Designing an antibody against a Fastidiosibacteraceae helix-turn-helix protein

A lone cysteine sits in the largely helical site considered here. The target is a DNA binding HTH domain-containing protein from Fastidiosibacteraceae, possibly just one domain of it, and the binder is an antibody Fv. All structures are computed, and every outcome comes from comparing modelled interfaces rather than from measurement.

Target: MAATMHYKLKPDEQSAETFPLREVVRKRVQHYYKMVSQEGLNPDDVYELIMEETECPMIEATMDFTGGNQSRSARILGLNRGTFRKKLEQYNMLEAEDESPLK

Starting design: VH: QVQLVQSGAEVKKPGSSVKVSCKAFGGNLKRWAFSWVRQAPGQGLEWMGRIDRAFVERNYAQKFQGRVTLIADKSTNTAYMELSSLRSEDTAVYYCAGGEGSYSYYGFAIWGQGTMVTVSS VL: DIQMTQSPSSLSASVGDRVTITCRASQGIDKYFAWYQQKPEKAPKSLIYAASRLQSGVPSRFSGSGSGTDFTLTISSLQPEDFATYYCQQADPNSWTFGGGTKVEIK

Co-folded model of the target and the binder:
Amino acid sequence: MAATMHYKLKPDEQSAETFPLREVVRKRVQHYYKMVSQEGLNPDDVYELIMEETECPMIEATMDFTGGNQSRSARILGLNRGTFRKKLEQYNMLEAEDESPLK
Amino acid sequence: QVQLVQSGAEVKKPGSSVKVSCKAFGGNLKRWAFSWVRQAPGQGLEWMGRIDRAFVERNYAQKFQGRVTLIADKSTNTAYMELSSLRSEDTAVYYCAGGEGSYSYYGFAIWGQGTMVTVSS
Amino acid sequence: DIQMTQSPSSLSASVGDRVTITCRASQGIDKYFAWYQQKPEKAPKSLIYAASRLQSGVPSRFSGSGSGTDFTLTISSLQPEDFATYYCQQADPNSWTFGGGTKVEIK
Repeated sequence: MAATMHYKLKPDEQSAETFPLREVVRKRVQHYYKMVSQEGLNPDDVYELIMEETECPMIEATMDFTGGNQSRSARILGLNRGTFRKKLEQYNMLEAEDESPLK
Repeated sequence: QVQLVQSGAEVKKPGSSVKVSCKAFGGNLKRWAFSWVRQAPGQGLEWMGRIDRAFVERNYAQKFQGRVTLIADKSTNTAYMELSSLRSEDTAVYYCAGGEGSYSYYGFAIWGQGTMVTVSS
Repeated sequence: DIQMTQSPSSLSASVGDRVTITCRASQGIDKYFAWYQQKPEKAPKSLIYAASRLQSGVPSRFSGSGSGTDFTLTISSLQPEDFATYYCQQADPNSWTFGGGTKVEIK
């Protein structure tokens, strides 16, 4: 069974294994709009906000699955290695050992 | 590259409130989350709560629930921590600390310099 | 709430010694874990984030390891500037907790 991330879900926020991923995302985005409205704020950059919030943990989980193997992680995700490395940099997941002098 | 600068020391009477500010400079601050941590004289670090500015979310340590209010001012890149009903045991240095939202779960990249709050009659 | 048991609470060591500090979480926390260094009258300084990743500007003699419940900070060769108090931290979104601290003193 897949481990629950670091969140403790409320009764109506069952684990990812209980709800389809699309429904988890929809509920969370709806919650965001509720909070923004209650604070009297305007929504901003919501696409980028949500995409990055989902992409980062997806990459993280894939790196854990491969034991930190960047080439295999990129292949599993369907990304070329350059794109994948840039995403690692973006999410502060890049470790210095990948600058091998051997080419 | 990001710097957190806190407001100056304060002396308060029991029963009053204090509001400490933490202004963030530099970098892209849109996605930052701020935590507040205090340290009583000679004691360890104690997490009080955090505010995720991007998601408009607040989480409070159980010990402080009901006494602490966290505020983020988007227009000035400033976070505030307000602690009410002050007691002598609230005398401590109050730190803000933070990082980009998702990465704040990995630990705090940057700490403010601290704000001493003294509660005495 | 997740409790962090940090040990030892203090230790004495000489320059050049290898120092090991441990933290144990009361339940699994994956790699949502960090180490901090604090010198007297100073703000804490980030050393290691995500359990094992070295923060920018931190000397390579510092390393972190562990996942799940057991975490270790290692200083491979203690330097004079390393005498300080070290804190571990877990980052459960609902309850963030520091360990009690480890004071590293000159022997």

Heavy and light chain residues carry the prefixes H: and L:, target residues carry none, and numbering is sequential along each chain. Each variant is built on and compared with the baseline, the best design so far.

What does L:R53Y/L:D92K do? L:R53 in CDR-L2 grazes E95, while L:D92 in CDR-L3 has no lasting contact.

Result: Predicted binding is about the same, so the starting design remains the baseline. L:Y53 rests against M93 and E95, and L:K92 finds no partner. The binder shifts and H:R31 loses its salt bridge to E53, which may cancel the gain.

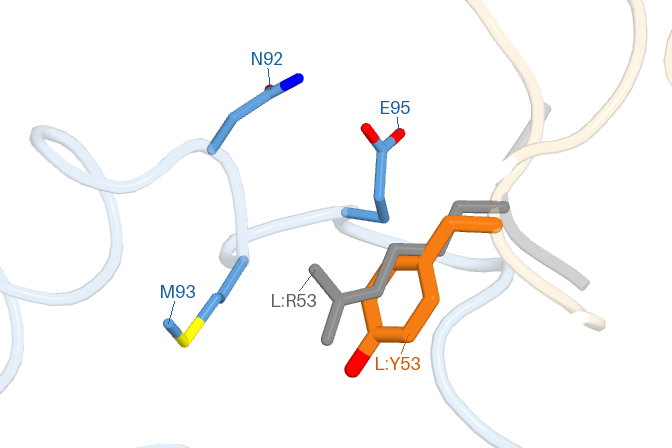
L:R53Y near N92, M93 and E95, with the old side chain gray, the new one orange and target residues blue. These views use one predicted model apiece and draw its polar contacts as dashes; some don't hold up in repeat predictions, and the text doesn't count them.

How does H:F55Y/L:D30Y fare? H:F55 in CDR-H2 lies against L49, I50 and E53, and L:D30 in CDR-L1 makes no regular contact.

Result: The calculation shows no clear preference. H:Y55 leaves the target, while L:Y30 packs against E60 and D64 and hydrogen-bonds to D64. L:Y32 also reaches E60, so light chain gains seem to offset heavy chain losses.

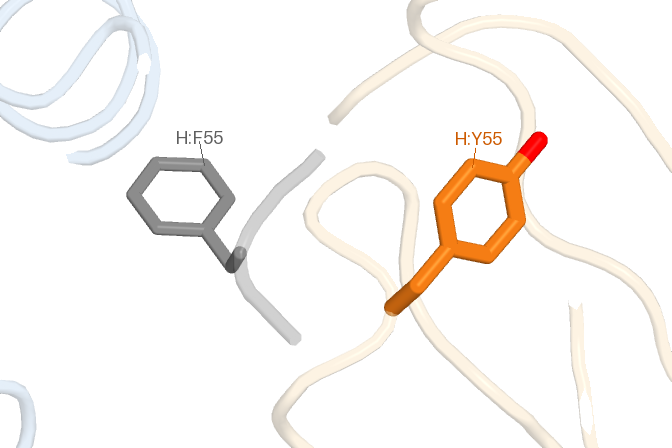
H:F55Y, with the old binder laid onto the new pose and no target residue close enough to draw.

What about L:D30R/L:R53V? L:D30 has no stable partner, and L:R53 only brushes E95.

Result: This variant is a poorer predicted binder. No reliable pose emerges, so contacts cannot explain why.

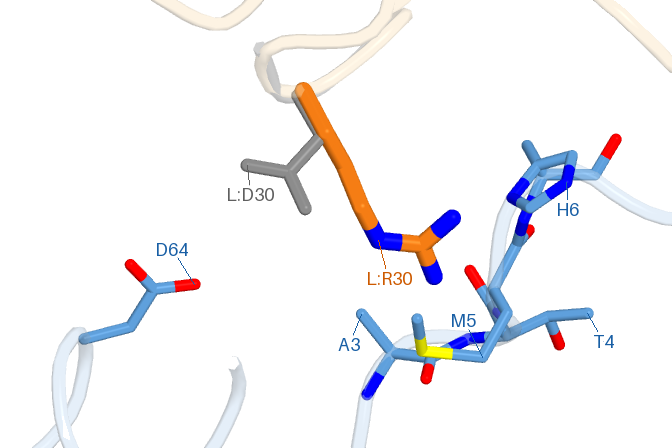
L:D30R laid onto the earlier design's pose, near A3, T4, M5, H6 and D64.

What follows from H:F55D/L:N94Y? H:F55 covers L49, I50 and E53, whereas L:N94 in CDR-L3 has no consistent contact.

Result: The predicted effect is negative, and the binder's placement is uncertain. An aspartate would plausibly be repelled by E53 and suit the hydrophobic L49 and I50 badly, though L:N94Y may share the blame.

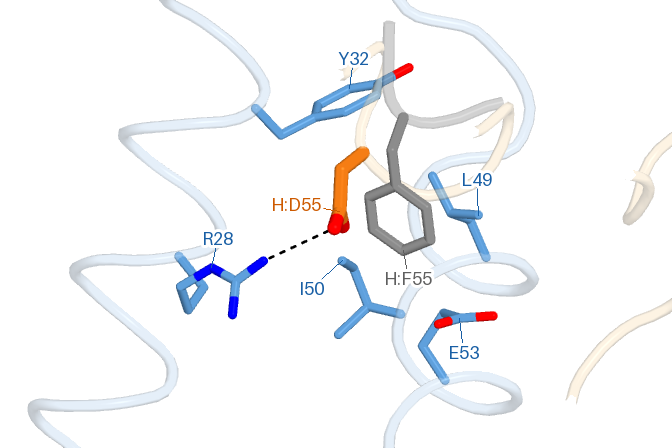
H:F55D with R28, Y32, L49, I50 and E53.

How does H:R58K/H:Y103F compare? H:R58 in CDR-H2 forms a salt bridge with E39. H:Y103 in CDR-H3 lies against C56, Y91 and N92 and hydrogen-bonds to the backbone of Y91 and N92.

Result: Predicted binding hardly changes. H:K58 drops the salt bridge, and H:F103, lacking a hydroxyl, keeps only the packing with C56 and Y91. The lost polar contacts appear dispensable here.

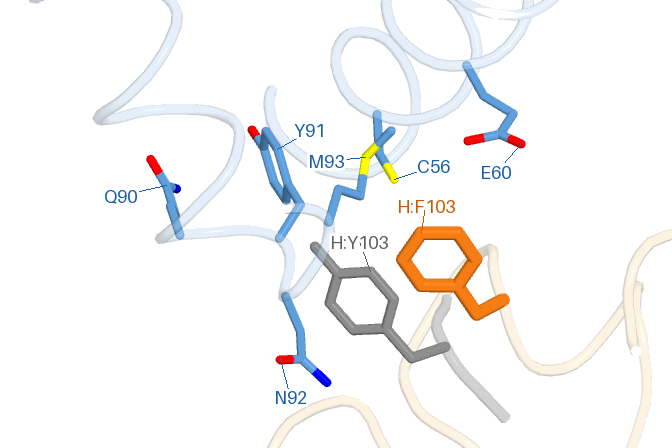
H:Y103F with C56, E60, Q90, Y91, N92 and M93.

What happens with H:Y105R/H:Y106R in CDR-H3? H:Y105 has no lasting contact, while H:Y106 packs against E60 and hydrogen-bonds to it.

Result: The pair is predicted to improve binding and becomes the baseline. H:R105 forms salt bridges with E60 and D64, and H:R106 rests on N92, hydrogen-bonding to its backbone. Positive charge probably suits this acidic stretch enough to outweigh the lost bridges from H:R31 to E53 and L:K31 to D64.

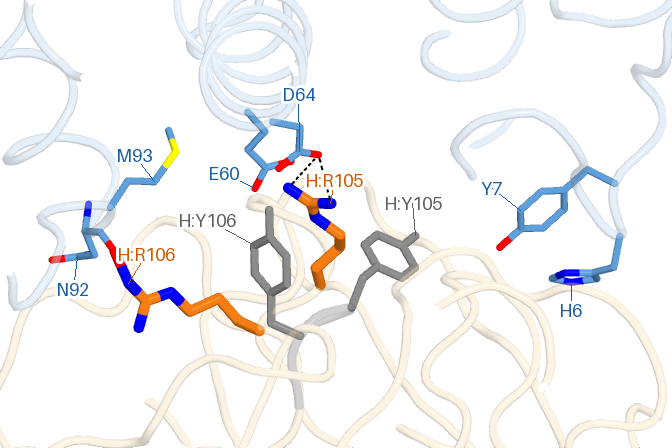
H:Y105R/H:Y106R with H6, Y7, E60, D64, N92 and M93.

And H:E100R/H:Y103Q, in the same loop? H:E100 skims N92, and H:Y103 now sits against C56.

Result: The calculation favors this variant, and both replacements are carried forward. H:R100 packs against E52 and forms a salt bridge with it, while H:Q103 hydrogen-bonds to the Y91 backbone. H:S102 gains a hydrogen bond to E52, though H:K30 loses a bridge to E48. Reversing a charge near an acidic helix likely helps, but neither replacement is tested alone.

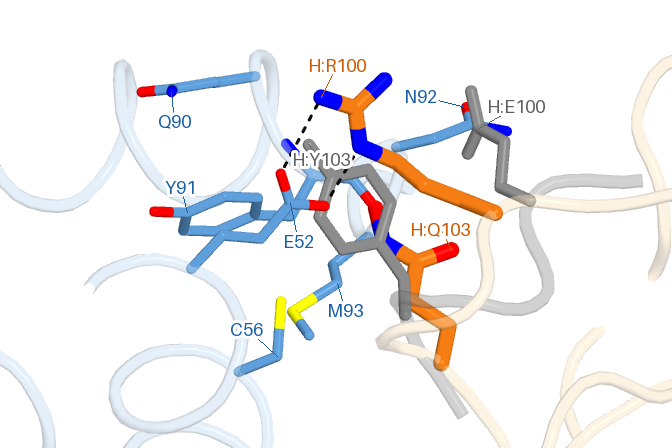
H:E100R/H:Y103Q with E52, C56, Q90, Y91, N92 and M93.

What does H:F55R/H:E57N bring to CDR-H2? H:F55 contacts L49, I50 and E53, and H:E57 forms a salt bridge with R28.

Result: The predicted effect is neutral, and the baseline stays. H:R55 gives up I50 but still packs against L49 and E53, adding a bridge to E53. H:N57 lets go of R28, so the charge pairs may simply trade off.

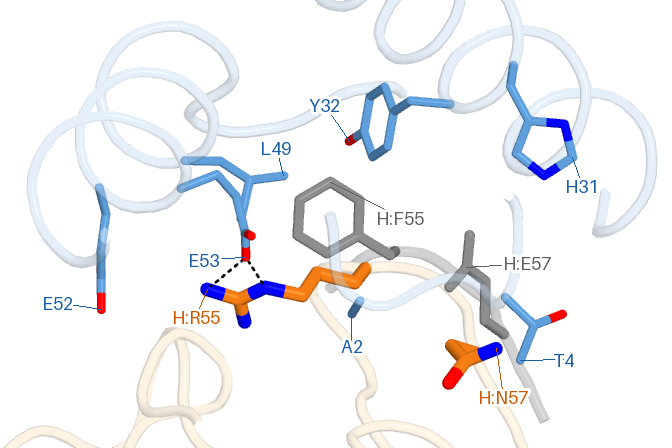
H:F55R/H:E57N with nearby residues including Y32, L49, E52 and E53.

What if H:Q103Y/H:R105Y restores two tyrosines? H:Q103 hydrogen-bonds to the Y91 backbone, and H:R105 lies against E60, bridging to E60 and D64.

Result: Binding is predicted to be impaired. H:Y103 packs against C56 and Y91 and bonds to the Q90 backbone, while H:Y105 merely rests on E60. The likely costs are the missing salt bridges and a looser hold on E52 by H:R100 and H:S102.

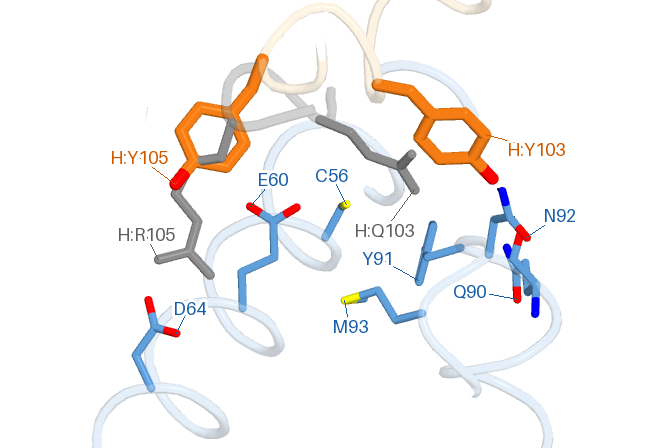
H:Q103Y/H:R105Y with nearby residues including C56, E60, D64, Q90 and Y91.

Does H:R50F/L:P93V make a difference? H:R50 in CDR-H2 has no regular partner, and L:P93 in CDR-L3 leans on Y7.

Result: The calculation disfavors it. Neither new residue holds a contact, and H:R105 loses its bridge to D64 as the binder moves. The original residues may help position the loops.

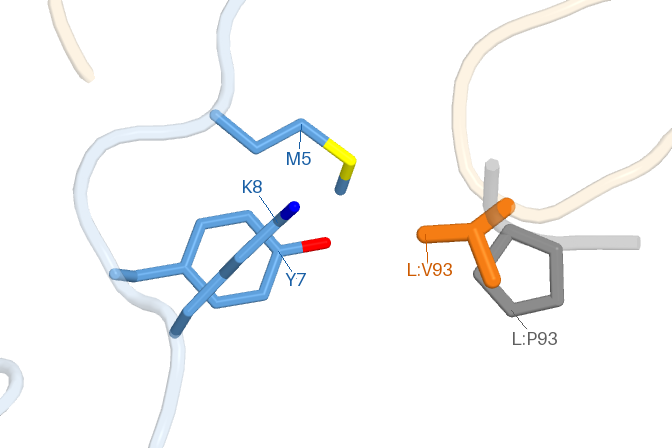
L:P93V with M5, Y7 and K8.

What comes of H:A54I/L:L54M? H:A54 in CDR-H2 lightly touches Y32 and L49, and L:L54 in CDR-L2 grazes E95.

Result: The variant is a poorer predicted binder. H:I54 packs against L49, L:M54 still grazes E95, and H:R31 gains a bridge to D45. However, H:F55 loses I50, perhaps displaced by its bulkier neighbour.

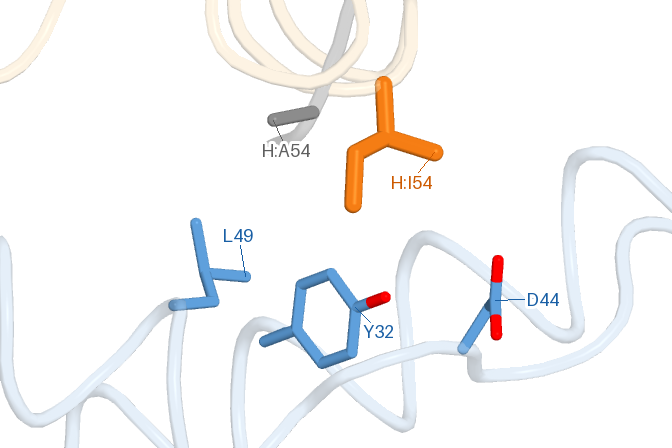
H:A54I with Y32, D44 and L49.

How about H:R53P/L:D92Y? Neither H:R53 in CDR-H2 nor L:D92 keeps contact with the target.

Result: This is a better predicted binder and the new baseline. The contacts do not explain it, since neither new residue engages the target and H:R31 loses a bridge to E52. Altered loop shape is one possibility.

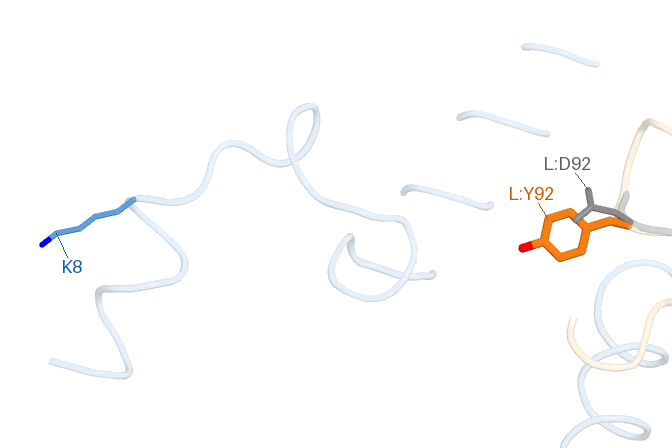
L:D92Y near K8.

What does the reversion H:R105Y/H:R106Y do? H:R105 bridges to E60 and D64, while H:R106 bonds to the N92 backbone and now bridges to E95.

Result: The predicted effect is negative. H:Y105 disengages, H:Y106 returns to packing and hydrogen bonding with E60, and the hold on E52 loosens. Neutral rings seem to serve these carboxylates less well than arginines.

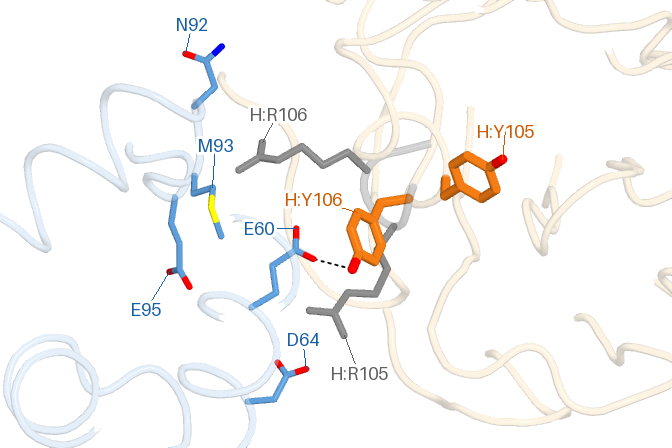
H:R105Y/H:R106Y with E60, D64, N92, M93 and E95.

Where does H:Q103Y/H:R106Y lead? H:Q103 rests on C56 and bonds to the Y91 backbone, and H:R106 engages N92 and E95.

Result: The pair is disfavored by the calculation. H:Y103 bonds to the backbone of Q90, Y91 and N92, and H:Y106 turns to E60. These gains apparently cannot repay the lost E95 bridge and the lost packing of H:R100 against E52.

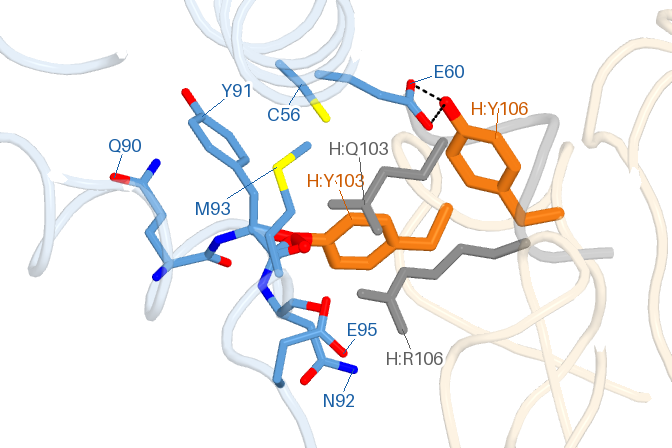
H:Q103Y/H:R106Y with nearby residues including E60, Q90, Y91, N92 and E95.

What is the effect of H:A54G/L:S95I? H:A54 brushes Y32 and L49, and L:S95 in CDR-L3 has no stable contact.

Result: Predicted binding is essentially unchanged, and the baseline stands. H:G54 keeps the same faint contacts and L:I95 makes none that last, although H:K30 stops packing against D45. The alanine's methyl group probably contributes little.

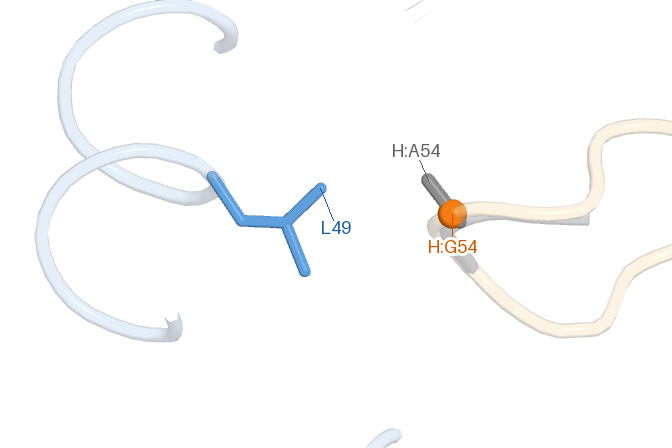
H:A54G beside L49.

The best design overall carries H:R53P/H:E100R/H:Y103Q/H:Y105R/H:Y106R/L:D92Y. It is a far better predicted binder than the start, with moderate confidence in its modelled interface.

Final design: VH: QVQLVQSGAEVKKPGSSVKVSCKAFGGNLKRWAFSWVRQAPGQGLEWMGRIDPAFVERNYAQKFQGRVTLIADKSTNTAYMELSSLRSEDTAVYYCAGGRGSQSRRGFAIWGQGTMVTVSS VL: DIQMTQSPSSLSASVGDRVTITCRASQGIDKYFAWYQQKPEKAPKSLIYAASRLQSGVPSRFSGSGSGTDFTLTISSLQPEDFATYYCQQAYPNSWTFGGGTKVEIK

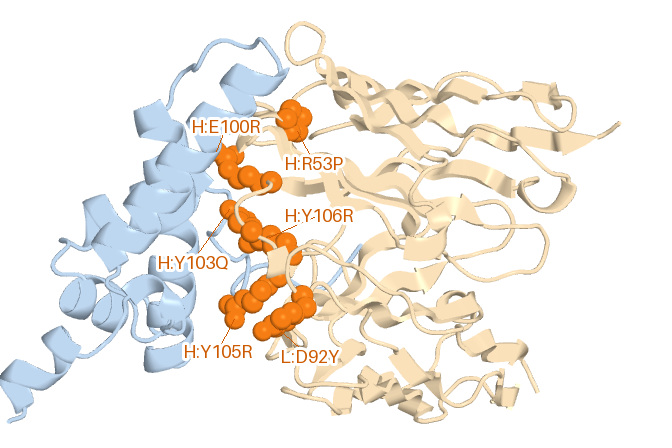
The whole final complex, with the target pale blue, the binder pale orange and side chains that differ from the start as orange spheres.

For this target, the predictions favor a positively charged CDR-H3: H:R100 at E52, H:R105 at E60 and D64, and H:R106 at E95 and the N92 backbone. Polar H:S102 and H:Q103 fit around C56, bonding to E52 and the Y91 backbone. H:R53P/L:D92Y is also favored, for unclear reasons.

In CDR-H1, basic H:K30 and H:R31 meet D45 and E53. In CDR-H2, hydrophobic H:F55 covers L49 and I50, and H:V56 covers M35 and L41, though tyrosine and arginine are tolerated at H:55 in the pairs tried. The bridges from H:E57 to R28 and H:R58 to E39 appear less essential.

Because replacements come in pairs, individual blame is uncertain. Still, the predictions argue against aspartate at H:55, added bulk at H:54, the combinations L:D30R/L:R53V and H:R50F/L:P93V, and trading the CDR-H3 arginines back for tyrosines.